# An antibody Fv against a nuclear transport factor 2 family protein

A tyrosine stands on a strand of the binding site, offering both an aromatic ring and a backbone for hydrogen bonding. It belongs to our target, a nuclear transport factor 2 family protein from an unclassified Streptomyces.

Target sequence: MTPTSEPAREAEPLHIAKKYVSCYNDQNYDELTAILHPRSFRFSHHNRGVYAESAAEFVELLRRMGAEVFPDRRFTAIRSAHVFDDVVLLDTRWSGRPIVTVPGRFEAGTELVMYIKSLIVVDDGVISEIRDHN

Starting antibody: VH: QVQLVQSGAEVKKPGASVKVSCKASGYLFKLLEMHWVRQAPGQGLEWMGRIQGLVDFTKYAPRLQDRVTMTRDTSTSTVYMELSSLRSEDTAVYYCASYIYNQFYWGQGTTVTVSS VL: DVVMTQSPLSLPVTLGQPASISCKSSQSLLDSDGNSYLNWFQQRPGQSPRRLIYQVSKRDPGVPDRFSGSGSGTDFTLKISRVEAEDVGVYYCLQILGSELLFGQGTRLEIK

A model of the two together, with the target as the first chain:
């Protein structure tokens, strides 16, 4: 046991990024909102063309995607994590079974797996930006 | 695969409003974020704003935010752009456009002429 | 505010000769994966814009290989190795920043 050592600065950004993953997985939108910057948060997933300009927009987008497209989506693994000051780089395995079909992308009832790289910027204990790529 | 079909040309007087429609097909409408871009005669492309596909969130260009409203009707897979208090400098071709999975799709354009 | 600046704005070219169009961003356009997502569009007279190049240098399907893109950071270039009559039109650089489309002013290519 190491009761005295908590590398607070390095652990804090990673801890918050892991909290994001757990809130996402649990569909705990109240706790998710609490860890997003209330004024400056933005999200992008450029290679899919998905963008949100605020925490409120992002959380509602996640809620609707979960209800209408991927009800069982989750990050199933954090494959690697690197912390550089207040920036966290995650490489994750994501999966979901859609309830709608988008031809050429995914089919209802068939599991979709993606390996997503996330750049997560932490500012004063909250996430100010998430940039996803897969 | 995605097709965007816009409503026909409009002639308006200054001070009126115009509402241009953009109907989407060939993709799940609720996943399409829709942009509006206009082009005055002989001028470049000007981004006007966008409306999210799944949620009722919009963002408008600051120059237009007091006069532009974007809405959608999921039952008809149609997005609308309304521009109010029209002026002669609003004479332009208005395009809808969508960006998804690293691809751009454009409507055919709608000519709006504002003249007295 | 990020501004995309093109030069030249007017580009008369002799048929069969090369053409080069510059696009400069007031801020770097790198995404989280280290890539720039700079696009080039062609607009022929009377038509909707058509993308030619994405991600700085990758051609869309059906785009002739006489079109090429290059650049990094804030400076990008579209080149046409040998201009053909069908290349007449206006060329735009474009990047997406958040949910906004940021266009350059356009470069009008004409056959002289």

That tyrosine is Y51. Binder residues carry HC or LC for heavy or light chain, unprefixed residues are the target's, and numbering runs sequentially along each chain. All structures and binding changes here are computed, and none has been measured. The starting antibody is our initial running best.

## The heavy-chain loops

Problem: Judge the HC F57E variant: does predicted binding drop, climb or hold steady?

Solution: It drops sharply. HC F57 lies against A56, E57 and E60, whereas the variant cannot be placed reliably. Losing the phenyl ring probably costs packing, and the new carboxylate may repel both target glutamates.

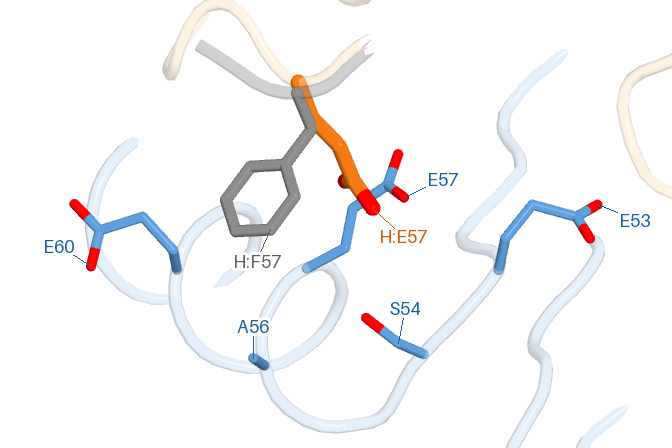
HC F57E is overlaid on the earlier pose near A56, E57 and E60, with the old side chain gray, the new one orange and target residues blue. The close-ups each come from a single predicted structure, whose polar contacts are dashed; the text follows the consensus of the predictions, so the two can differ.

Problem: What do HC K30I and HC L54I do to affinity?

Solution: They lower predicted affinity greatly. HC I30 still touches E68 but cannot form lysine's salt bridge, a plausible cost. HC I54 keeps leucine's contacts with L61, R64 and M65. Elsewhere, HC Y99 loses some contacts with H46. Neither mutation can be blamed alone.

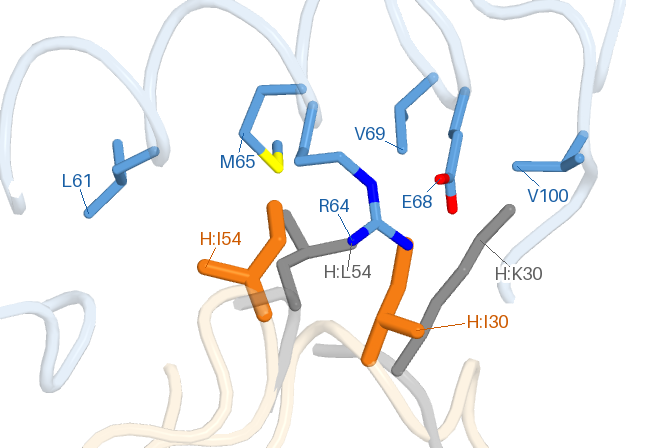
HC K30I and HC L54I appear with L61, R64, M65 and E68.

Problem: Classify HC L31V with HC V55Q as affinity-enhancing, affinity-reducing or neutral.

Solution: Strongly affinity-reducing, by prediction. HC L31 rests on M65, and HC V55 on E60 and R64. Shortening one and making the other polar may loosen that packing, but the new contacts are uncertain.

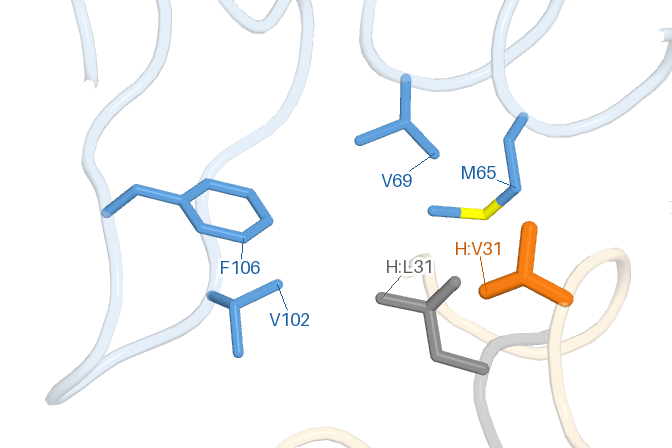
HC L31V appears with M65, V69, V102 and F106.

Problem: What's the binding verdict on HC L31Q with HC Y99M?

Solution: Unfavorable: much weaker predicted binding. HC L31 meets M65, while HC Y99 hydrogen-bonds to H46 and packs against H46, G49 and Y51. No dependable complex emerges, perhaps because glutamine is less hydrophobic than leucine and methionine lacks tyrosine's ring and hydroxyl.

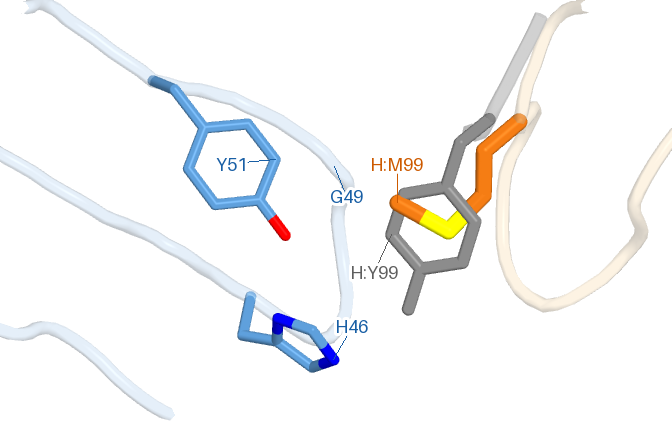
HC Y99M is overlaid on the earlier pose beside H46, G49 and Y51.

## Both chains around the Y51 strand

Problem: Judge HC F57H with LC G98A: which way does binding move?

Solution: Predicted binding falls steeply. Histidine puts a more polar ring where HC F57 covers A56, E57 and E60, and alanine adds a methyl where LC G98 grazes Y51 and E53. Without a trustworthy placement, the cause remains open.

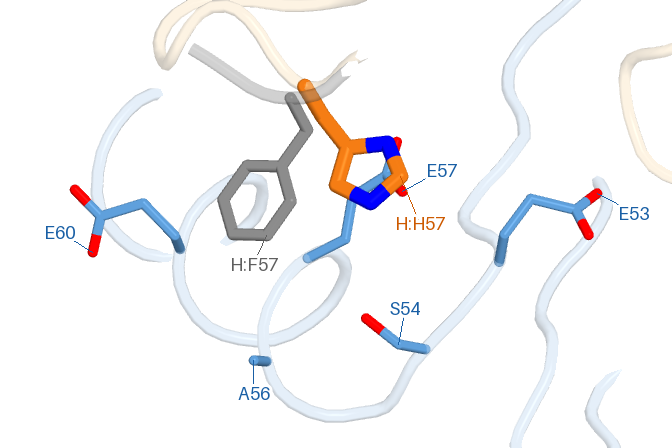
HC F57H is overlaid on the earlier pose near A56, E57 and E60.

Problem: What do HC E33Q and LC G98N do to affinity?

Solution: They raise predicted affinity, and both enter the running best. The old residues only brush the target. Now HC Q33 packs against Y51 and hydrogen-bonds to its backbone, while LC N98 packs against R42 and hydrogen-bonds to it. Amides can both donate and accept hydrogen bonds, and these gains apparently outweigh bonds lost from LC S32 to R131 and LC S99 to E53.

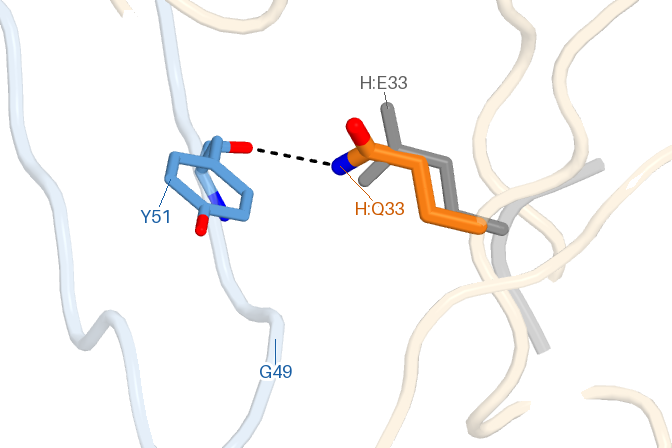
HC E33Q appears beside G49 and Y51.

Problem: Classify HC V55E with HC Y101Q: enhancing, reducing or neutral?

Solution: Affinity-reducing, as modelled. HC E55 gives up valine's packing on E60, L61 and R64, possibly repelled by E60. HC Q101 keeps the backbone bond to R48 and contact with R105, trading packing on R48 for a hydrogen bond. HC Q33 also loses its bond to Y51.

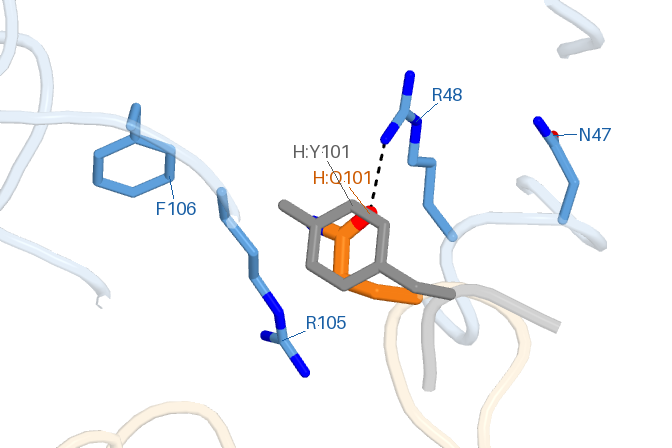
HC Y101Q appears with N47, R48, R105 and F106.

Problem: What's the verdict on HC Q33M with LC S99R?

Solution: Unfavorable: far weaker computed binding. Methionine cannot reproduce the hydrogen bond from HC Q33 to Y51, and arginine adds bulk where LC S99 meets E53. Either could matter, but the variant's position on the target is unresolved.

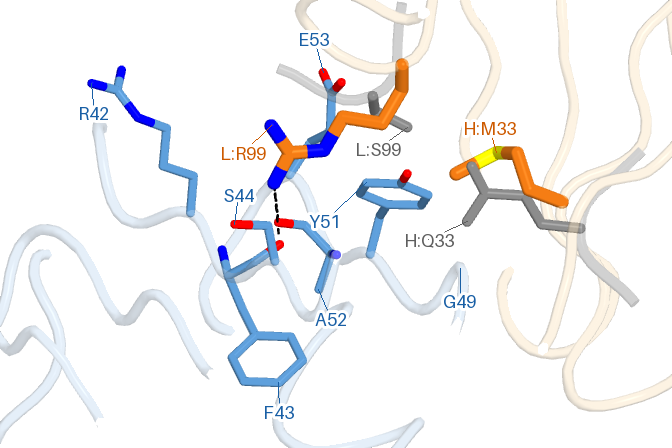
HC Q33M and LC S99R appear with R42, Y51 and E53.

## HC CDR2 and the facing helix

Problem: Judge HC Q52L with HC L54I: does binding drop, climb or hold?

Solution: It drops a long way in the prediction. HC Q52 hydrogen-bonds to E57 and the Y51 backbone, whereas leucine merely rests against E57. Both mutated positions lose L61, although HC I54 retains R64 and M65. Lost hydrogen bonds and looser packing may both contribute.

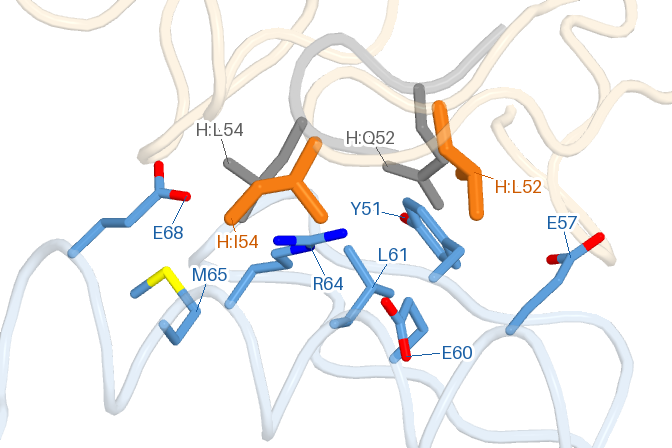
HC Q52L and HC L54I appear with Y51, E57, L61, R64 and M65.

Problem: What do HC Q52R and HC F57Y do to affinity?

Solution: They lower expected affinity severely. Both original residues contact E57, and the variant has no convincing bound arrangement. Arginine could in principle pair with E57, but its length, or tyrosine's added hydroxyl, may fit poorly here.

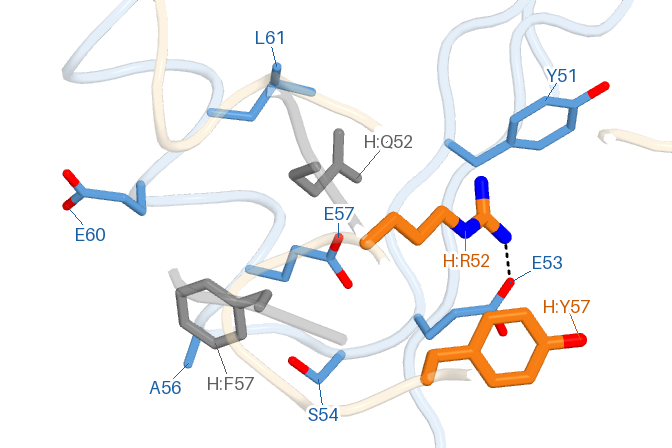
HC Q52R and HC F57Y appear with Y51, A56, E57 and E60.

Problem: Classify HC Q52N with LC V56A: enhancing, reducing or neutral?

Solution: Affinity-enhancing, by prediction, so both join the running best. The shorter HC N52 keeps the E57 hydrogen bond while releasing Y51 and L61, and LC S99 regains its bond to E53. LC position 56 has no lasting target contact before or after. These contacts do not clearly explain the gain.

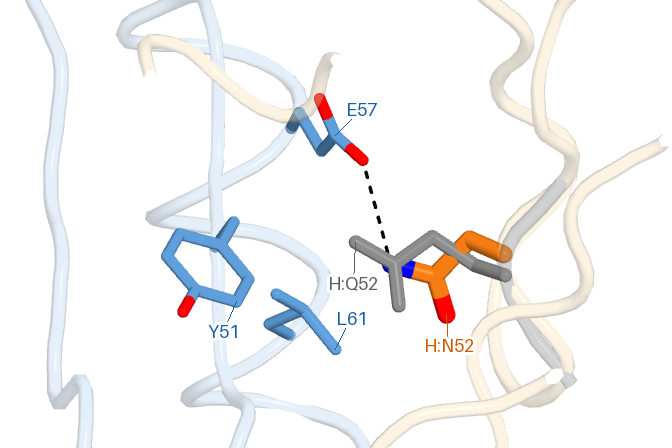
HC Q52N appears with Y51, E57 and L61.

Problem: What's the binding verdict on HC G53V?

Solution: Favorable: stronger predicted binding, and the running best takes it on. Neither residue steadily touches the target, so contacts offer no explanation. Valine may restrict a loop that glycine leaves flexible.

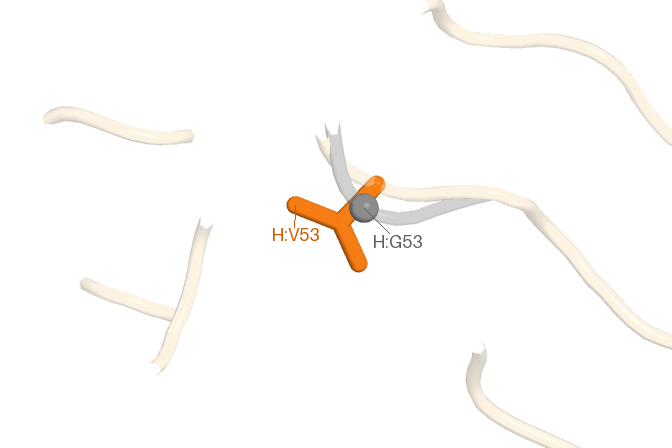
HC G53V appears with no target residue near enough to draw.

## The light-chain loops and their heavy-chain partners

Problem: Judge HC Y99L with LC S99R: which way does binding move?

Solution: Predicted binding drops. HC L99 still touches G49 but loses tyrosine's hydrogen bond to the H46 backbone. LC R99 replaces serine's hydrogen bonds to E53 with salt bridges to E53 and E129, yet approaches positively charged R42, which loses its bond to LC N98. The costs seem to exceed the gains.

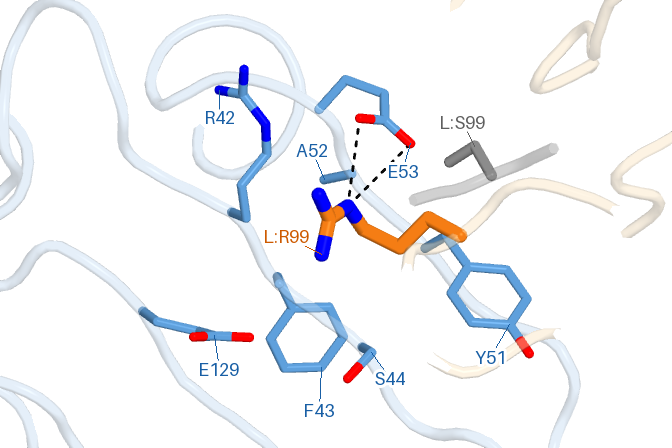
LC S99R appears with R42, Y51, E53 and E129.

Problem: What do HC L54V and LC Y37G do to affinity?

Solution: They lower computed affinity. HC V54 keeps L61 and R64 but no longer reaches M65, while LC G37 lacks the ring that lies against H46 and H133. The salt bridge from HC K30 to E68 also disappears. Smaller side chains probably leave this surface less well covered.

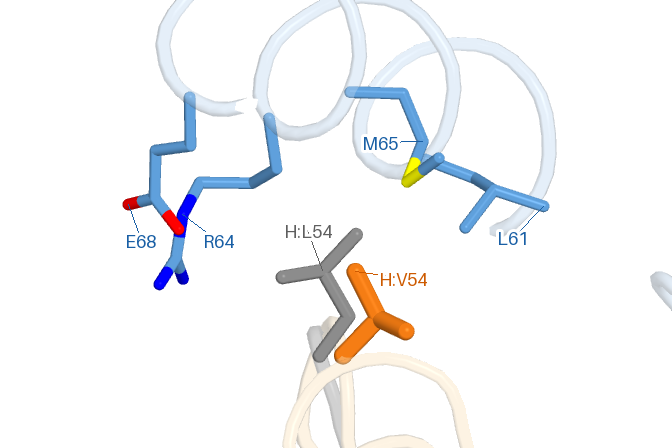
HC L54V appears with L61, R64, M65 and E68.

## The whole interface

The overall best carries HC E33Q, HC Q52N, HC G53V, LC V56A and LC G98N. It is predicted to bind far better than the starting antibody, with a confidently modelled interface.

Final sequence: VH: QVQLVQSGAEVKKPGASVKVSCKASGYLFKLLQMHWVRQAPGQGLEWMGRINVLVDFTKYAPRLQDRVTMTRDTSTSTVYMELSSLRSEDTAVYYCASYIYNQFYWGQGTTVTVSS VL: DVVMTQSPLSLPVTLGQPASISCKSSQSLLDSDGNSYLNWFQQRPGQSPRRLIYQASKRDPGVPDRFSGSGSGTDFTLKISRVEAEDVGVYYCLQILNSELLFGQGTRLEIK

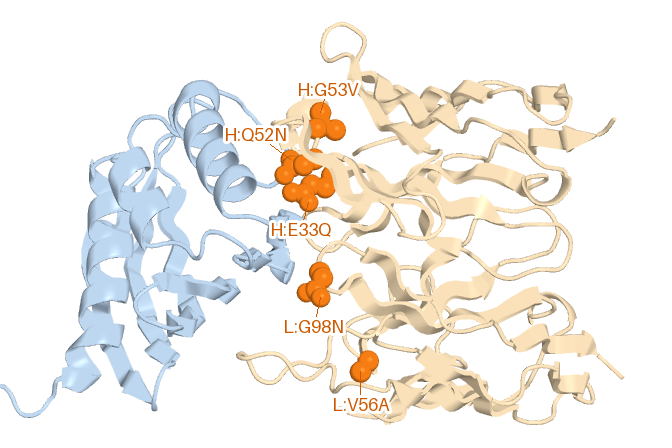
The final complex shows the target in pale blue, the binder in pale orange and the mutated side chains as orange spheres.

What does this target want? The predictions favor neutral amides at HC 33 for the Y51 backbone and LC 98 for R42, introduced together, and a short amide at HC 52 for E57, introduced alongside LC A56. Valine at HC 53 is favored on its own, apparently indirectly.

Along the helix, they favor keeping hydrophobic HC L31, HC L54, HC V55 and HC F57, with positive HC K30 and HC R50 pairing with E68 and E57. Aromatic HC Y99, HC Y101 and LC Y37 engage H46, R48 and H133, while small, polar LC S99 meets E53.

They disfavor glutamate at HC 57 most clearly. Paired mutations also argue, less directly, against an acid at HC 55, arginine beside R42, reshaping the helix-facing leucines, and replacing hydrogen-bonding side chains with hydrophobic ones.